The target is cytochrome c from Acidobacteriota: MTARRPRVRLVSAALAVAASAACGGPVPPPFKPVADVKQLMQAVVDPSADVVWESVATIFTKDHVEERRPRTKEEWAHVRSHAMILAESGNLLMMVPRAKDGDQWMKMAQALVDTAAIALRAADAKDVDGLLKVGGEIDETCENCHKKYWPNY

The starting nanobody, numbered sequentially rather than by an antibody scheme: QVQLVESGGGLVQAGGSLRLSCAASRRDFDKYHMAWFRQAPGKEREFVAKIRRNGVITTYGDSVKGRFTISRDKGKNTVYLQMDSLKPEDTAVYYCAASTGSYVPRSDDSYDYWGQGTQVTVSS

Modelled complex:
């Protein structure tokens, strides 16, 4: 004659406190950056900006004025692709450890994303005048960031 | 090797204008980004203006923005600097420079080819 009674006590108080404390902690990046800022500029940013900038021009010759512009579906697709690469490169600049701070660096990288996205829409619309205008705005975003963060600029 | 020759410098009264020219010796002129720099006695060389090889994108130093205009003419292989509203502080030797890089910063060490310079003197 032996009676054993199981008693279940649910102790759940400890879990709620731990969850609240974890919300503000730093999180490592979910990805593995492979280029520093200089390498990213040379390999990604500069070449794609150059494609956008060189896609349109006014060329003066002794006899006439020539307009450089994309003419074929393939040429427009090339400009579109590099405008998109340029816009995404602004997001890549925001990644730690490339980002130099959490304020002005982020605003200037965002300005690159935003101006390059305008170039992407101009390419989608085959808008030559839009590409000419935004090319200057892209250059201004480059100059502003370099003036602040490039030593001896 | 591109050779650059500046001309158009001289003496001018304050508030006056000058136009500098930089003639390039090579037929492949359209491959070069072009810039103007200046150096006053006892001072570091200062960026003045740059123009991209596409002829459209221009950048100016803060001290000259709104007063100076850079332009290029492919047919003449020439870069110009129109200088308006000149001040005594604009007195310097002005240098033309060229680079083939993808991006061309303001720093003078980014330019591979240089002219000999032309003197600009602005009298009060």
């Amino acid at each position: 004659m032996t009676a054993r009674r199981p008693r279940v006590r649910l102790v759940s108080a400890a879990l709620a406190v731990a969850a609240s404390a974890a919300c503000g902690g730093p999180v490592p990046p979910p990805f593995k950056p492979v280029a520093d800022v200089k390498q990213l500029m040379q390999a990604v940013v500069d070449p794609s900006a150059d494609v956008v900038w060189e896609s349109v021009a006014t060329i003066f010759t002794k006899d006439h004025v020539e307009e450089r512009r994309p003419r074929t579906k393939e040429e427009w697709a090339h400009v579109r692709s590099h405008a998109m690469i340029l816009a995404e490169s602004g997001n890549l600049l925001m990644m730690v450890p490339r980002a130099k701070d959490g304020d002005q660096w982020m605003k200037m990288a965002q300005a690159l994303v935003d101006t390059a996205a305008i170039a992407l829409r101009a390419a989608d619309a085959k808008d030559v005048d839009g590409l000419l205008k935004v090319g200057g705005e892209i250059d201004e975003t480059c100059e502003n960031c370099h003036k602040k963060y490039w030593p001896n600029y | 090797q591109v050779q650059l020759v500046e001309s158009g410098g001289g003496l001018v009264q304050a508030g006056g204008s000058l136009r500098l020219s930089c003639a390039a010796s090579r037929r492949d002129f359209d491959k070069y980004h072009m810039a103007w720099f200046r150096q006053a006695p006892g001072k570091e060389r200062e960026f003045v203006a740059k123009i991209r090889r596409n002829g459209v994108i221009t950048t100016y130093g803060d001290s000259v923005k709104g007063r100076f205009t850079i332009s290029r003419d492919k047919g003449k292989n020439t870069v110009y600097l129109q200088m308006d509203s000149l001040k005594p502080e604009d007195t310097a030797v002005y240098y033309c420079a060229a680079s083939t890089g993808s991006y061309v910063p303001r720093s003078d060490d980014s330019y591979d080819y240089w002219g000999q310079g032309t003197q600009v003197t602005v009298s009060s």

All structures and binding effects here are predicted by computation, not measured in a lab.

The first mutant, R53G/R106K/S107G, is predicted to bind far worse than the starting nanobody, our initial parent sequence. In the parent, binder R53 in CDR2 forms salt bridges with target D50 and E54. In CDR3, R106 pairs with target E143 and rests against Y153, while S107 only grazes the target. Lysine keeps the charge at 106, so losing the arginine at 53 is a plausible culprit. The mutant has no reliable modelled pose, however, and the edits cannot be separated.

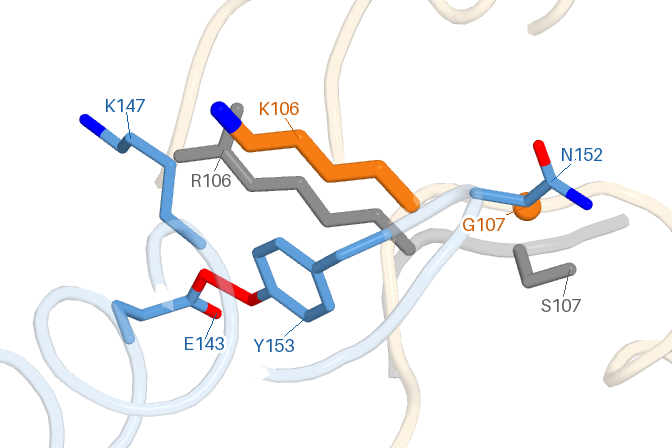
R106K and S107G near target E143, K147, N152 and Y153, with old side chains in gray, new ones in orange and target residues in blue. Throughout, dashed lines are the polar contacts of just the one model drawn; a bond that most other predictions lack is treated as absent in the text.

R52N/R53F/T58Y is predicted to be strongly deleterious. Binder R52 and R53 both pair with D50 and E54 on a target helix, and R52 also lies against target W53. Binder T58 makes little contact. The mutant cannot be placed with confidence, but removing both positive charges probably leaves that acidic patch without a partner.

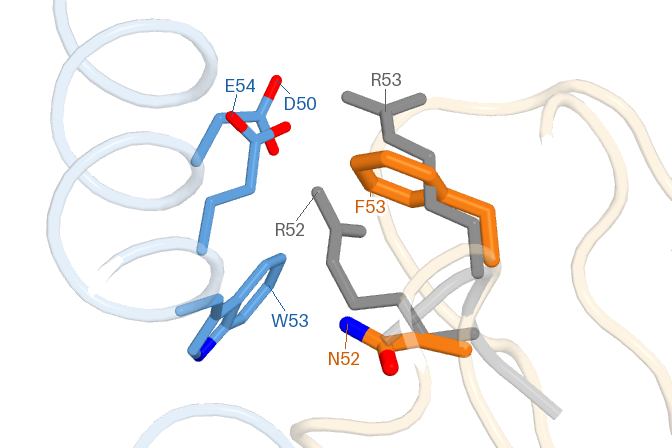
R52N and R53F beside target D50, W53 and E54.

With T59V/Y103F/S107P, predicted affinity falls sharply. Binder T59 hydrogen-bonds to target D139, and binder Y103 to target E143, H146 and Y153. Valine and phenylalanine keep roughly the same shapes but lack the hydroxyl groups, while proline restricts the CDR3 backbone. Any of these could explain why no dependable pose emerges.

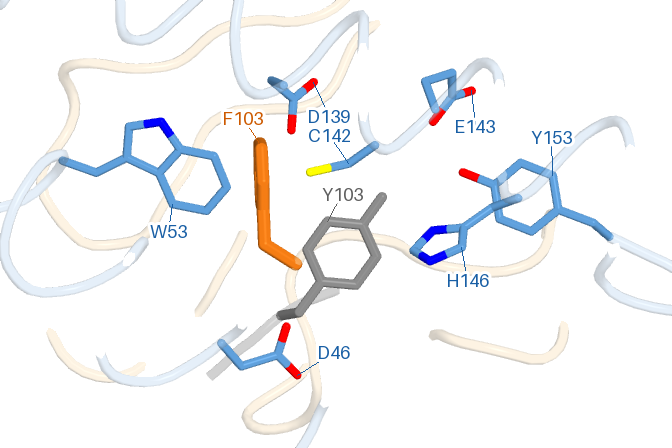
Y103F among target D46, W53, E143, H146 and Y153.

The single edit R52Y is predicted to bind worse. Tyrosine could in principle lie against target W53 as the arginine does, but it cannot form the salt bridges to D50 and E54. Its actual placement is uncertain, though the result suggests that charge matters here.

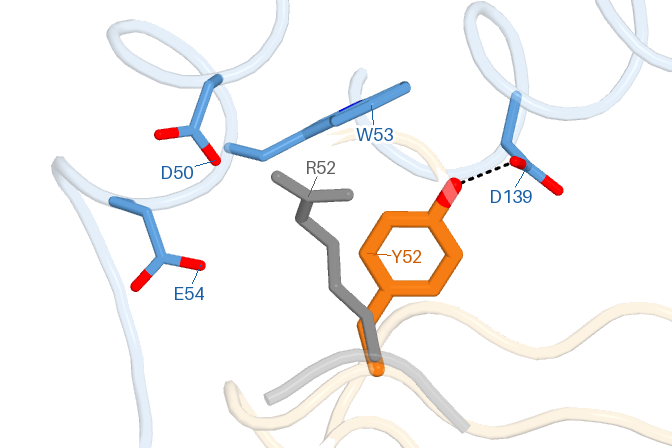
R52Y with target D50, W53, E54 and D139.

T58D/Y103W/S107Y is predicted to be deleterious. Binder Y103 nestles among target D46, W53, C142 and H146, and tryptophan changes both its size and its hydrogen bonding. The other edits put a negative charge near target D139 and a bulky ring near target N152. Without a trustworthy pose, the loss cannot be assigned to any one of them.

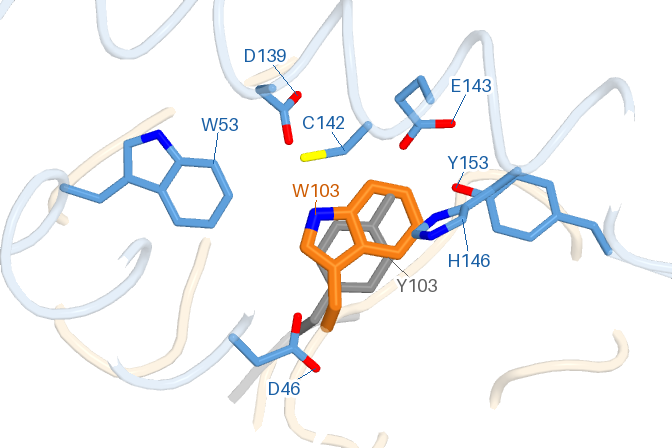
Y103W among target D46, W53, C142, E143 and H146.

Predicted affinity falls with I57G. Binder I57 sits against target W53, G135 and D139, spanning two helical stretches. Glycine has no side chain to fill that space, so lost hydrophobic packing is a likely cause, although the mutant's pose is unresolved.

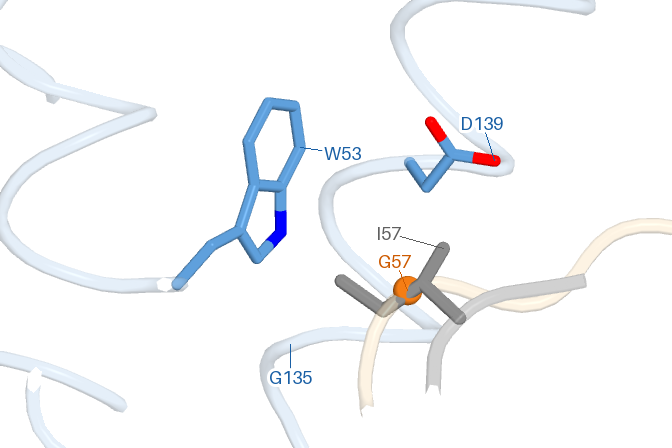
I57G facing target W53, G135 and D139.

R53N/N54D/S107Y is predicted to bind much worse. It removes the charge that binder R53 offers to target D50 and E54. It also replaces binder N54, which hydrogen-bonds to the backbone of target W53, with an acid. There is no clear pose to inspect, but a more negative CDR2 seems poorly suited to this acidic surface.

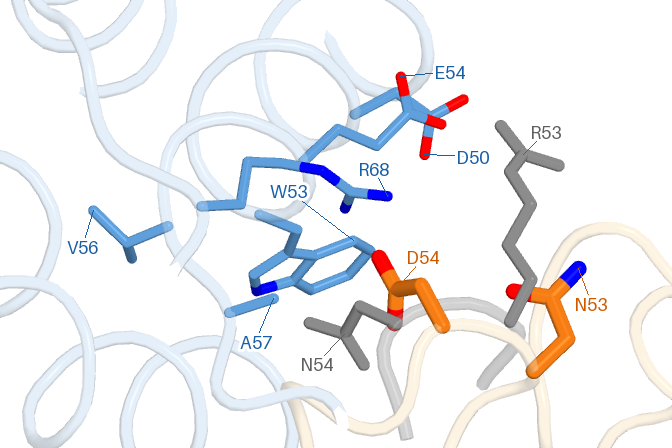
R53N and N54D near target D50, W53, E54 and R68.

R106N/S107H lowers predicted affinity. Asparagine is neutral and shorter than arginine, so it cannot reproduce binder R106's salt bridge to target E143 and may not reach Y153. Since binder S107 contributes little contact, R106N is the likelier cause, though the new contacts cannot be modelled reliably.

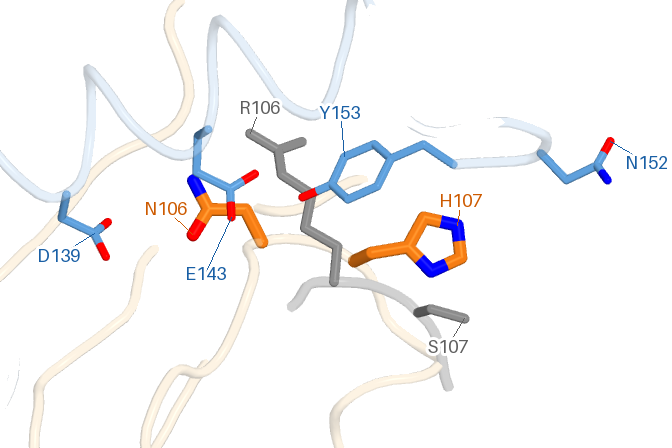
R106N and S107H near target D139, E143, N152 and Y153.

M34F is predicted to bind better, and it replaces the starting nanobody as the parent sequence. Neither methionine nor phenylalanine at this CDR1 position makes a lasting contact with the target, and the changes appear elsewhere. Binder K50 gains a salt bridge to target D139. Binder N54 now leans on target A57 and forms a backbone-to-backbone hydrogen bond with T58 in the same target strand, while binder Y103 loses its hydrogen bond to target Y153. Position 34 usually points into a nanobody's core, so the ring may act by adjusting how the loops sit.

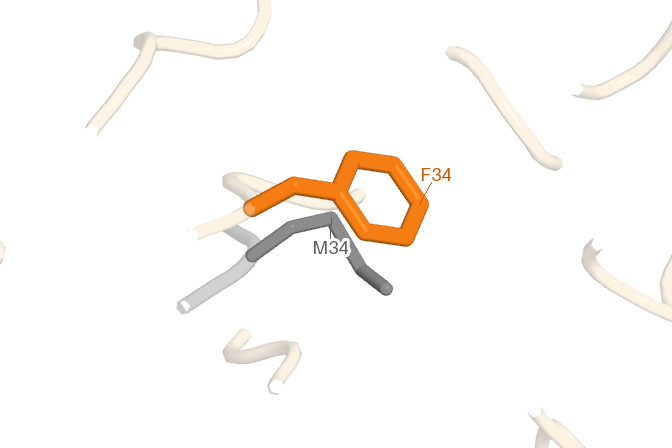
M34F, with no target residue close enough to be drawn.

On the new parent, R52M/N54P is predicted to be highly deleterious. Methionine keeps a long side chain at 52 but drops its charge. Binder N54 hydrogen-bonds to the backbone of target W53, V56 and T58, and proline has neither a side-chain amide nor a backbone NH to offer. Both losses could contribute, and the mutant finds no convincing pose.

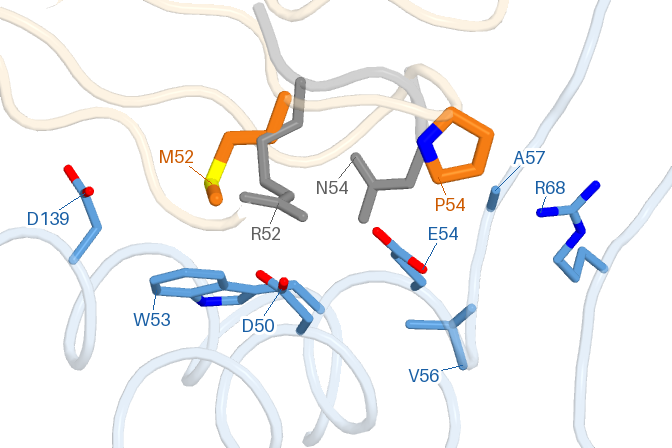
R52M and N54P near target D50, W53, E54, V56 and A57.

Predicted affinity drops steeply for N54V/Y103R. Valine removes the polar side chain at binder 54, and arginine replaces a ring that fits against target W53, C142 and H146. A positive charge might look attractive near target E143, but this partly hydrophobic site may prefer an aromatic group. With paired edits and an uncertain pose, that remains an inference.

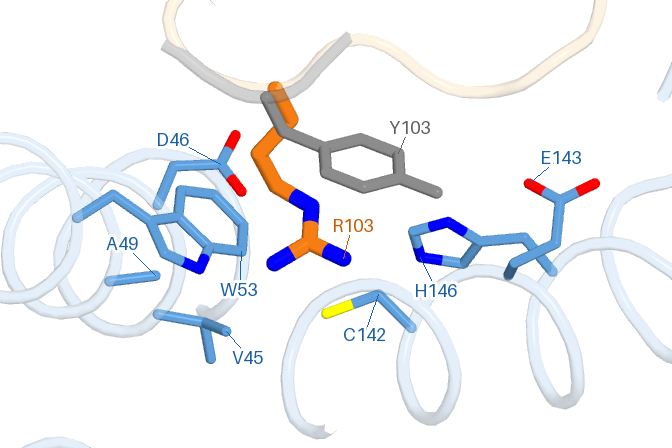
Y103R laid onto the parent's pose, among target D46, W53, C142, E143 and H146.

P105G/D108E is predicted to be beneficial, and both edits join the parent sequence. Binder P105 rests on target W150 and Y153, whereas glycine only brushes E143 and Y153. Neither acid at binder 108 holds a steady contact. Binder Y103 also loses its hydrogen bond to target H146, and binder R106 its packing against target Y153. The contacts do not explain the gain, though glycine might let CDR3 adopt a less strained shape.

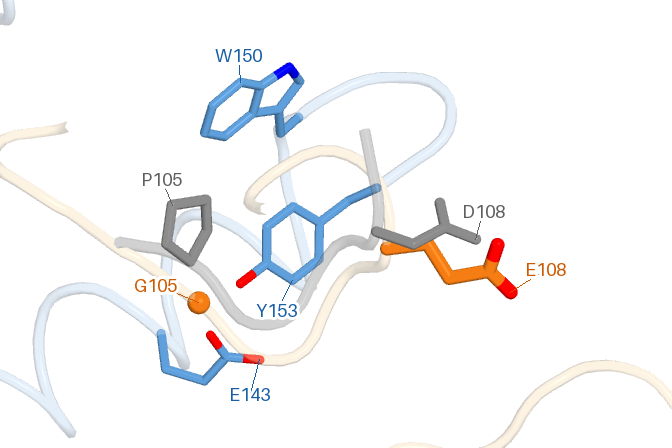
P105G and D108E, shown with target E143, W150 and Y153.

With V56S/G101E/Y103W, predicted affinity rises, and this mutant becomes the parent sequence. Before the edits, binder Y103 lies against target C142 and H146 and hydrogen-bonds to E143 and Y153. The larger tryptophan spreads across target W53, C142, E143, H146, W150 and Y153, and hydrogen-bonds to D139. Serine at binder 56 gives up valine's packing against target T58 and L132, keeps A57, and adds a hydrogen bond to the T58 backbone. Binder 101 has no stable contact before or after.

Nearby, binder N54 trades its hydrogen bond to the backbone of target W53 for bonds to target R68, and binder R53 loses its salt bridge to target E54. The tryptophan's broad packing is a tempting explanation for the gain, but Y103W also appears in the unfavorable T58D/Y103W/S107Y. Its companions or the changed parent may make the difference.

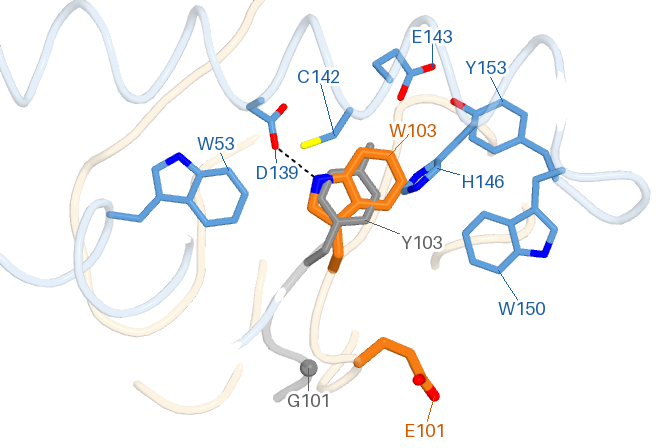
Y103W and G101E, shown with target W53, D139, C142, E143, H146, W150 and Y153.

V104H/R106N is predicted to bind far worse. In the current parent, binder R106 forms a salt bridge with target E140, lies along E143, and makes backbone hydrogen bonds to E143 and Y153. Binder V104 only skims target D139, and histidine may be an awkward fit there. No pose is reliable, but both mutants containing R106N fare badly, which points toward a need for length and positive charge at 106.

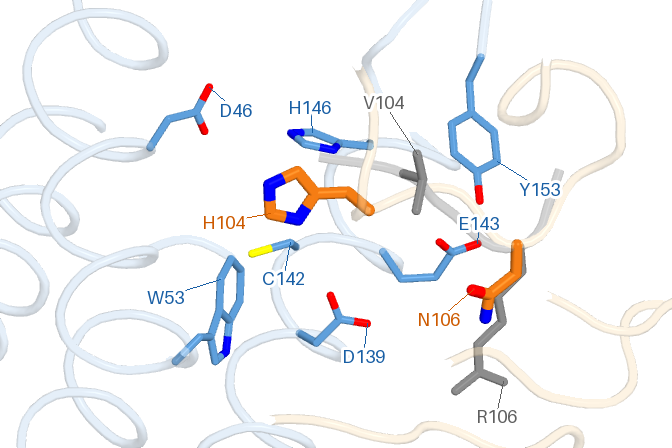
V104H and R106N laid onto the parent's pose, near target D139, E143, H146 and Y153.

R52M/N54D brings a large fall in predicted affinity. Binder M52 still touches target W53 but loses the salt bridge to D50. Binder D54 forms a salt bridge with target R68, at the price of sitting close to the like-charged target E54. The pose shifts, and despite some new contacts, binder R53 loses its salt bridge to target D50 and binder S56 its hydrogen bond to target T58. The new ion pair apparently cannot make up for a poorer match to the acidic helix.

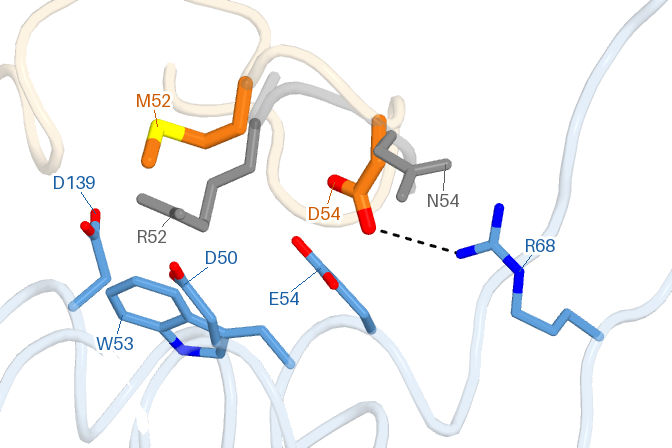
R52M and N54D beside target D50, W53, E54 and R68.

R52Y/R106K is predicted to bind worse. Binder Y52 lies against target W53 and E54 but offers D50 a hydrogen bond in place of a salt bridge. Binder K106 retains the salt bridge to target E140 and the contacts with E143, losing the hydrogen bond to Y153. Contacts also change around binder N54, T59 and S102. Because R52Y alone is unfavorable in the starting nanobody, it probably contributes here, while the lysine's own effect is unknown.

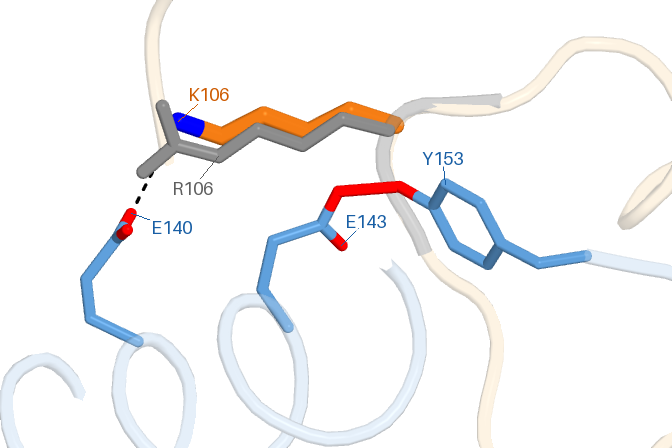
R106K beside target E140, E143 and Y153.

The best design overall carries M34F/V56S/G101E/Y103W/P105G/D108E. It is predicted to bind far better than the starting nanobody, and its interface is modelled with confidence.

Its sequence is: QVQLVESGGGLVQAGGSLRLSCAASRRDFDKYHFAWFRQAPGKEREFVAKIRRNGSITTYGDSVKGRFTISRDKGKNTVYLQMDSLKPEDTAVYYCAASTESWVGRSEDSYDYWGQGTQVTVSS

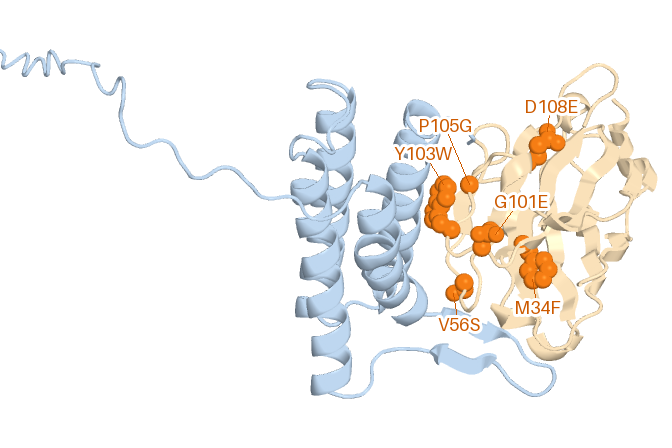
The final complex, with the target in pale blue, the binder in pale orange and the side chains that differ from the start as orange spheres.

The predictions favor a binder that meets this target's acidic helices with long, positively charged side chains. Binder R52 and R53 pair with target D50, K50 with target D139, and K65 and R106 with target E140. The evidence is most direct for R52, but every mutant that removes the charge at 52, 53 or 106 is predicted to bind worse.

Between those charges, the models favor hydrophobic bulk: isoleucine at binder 57 against target W53, L132 and G135, and a large aromatic group that can donate a hydrogen bond at binder 103, tryptophan in the best design. Small polar residues at binder 54 and 56 supply hydrogen bonds to target R68 and T58. Positions with little direct contact count too, as the predicted gains from M34F and the P105G/D108E pair show.

The predictions argue against neutralizing the interface arginines or stripping the side chain from binder 57. More tentatively, since these edits only appear in combinations, they also disfavor proline, valine or aspartate at binder 54, and phenylalanine or arginine at binder 103.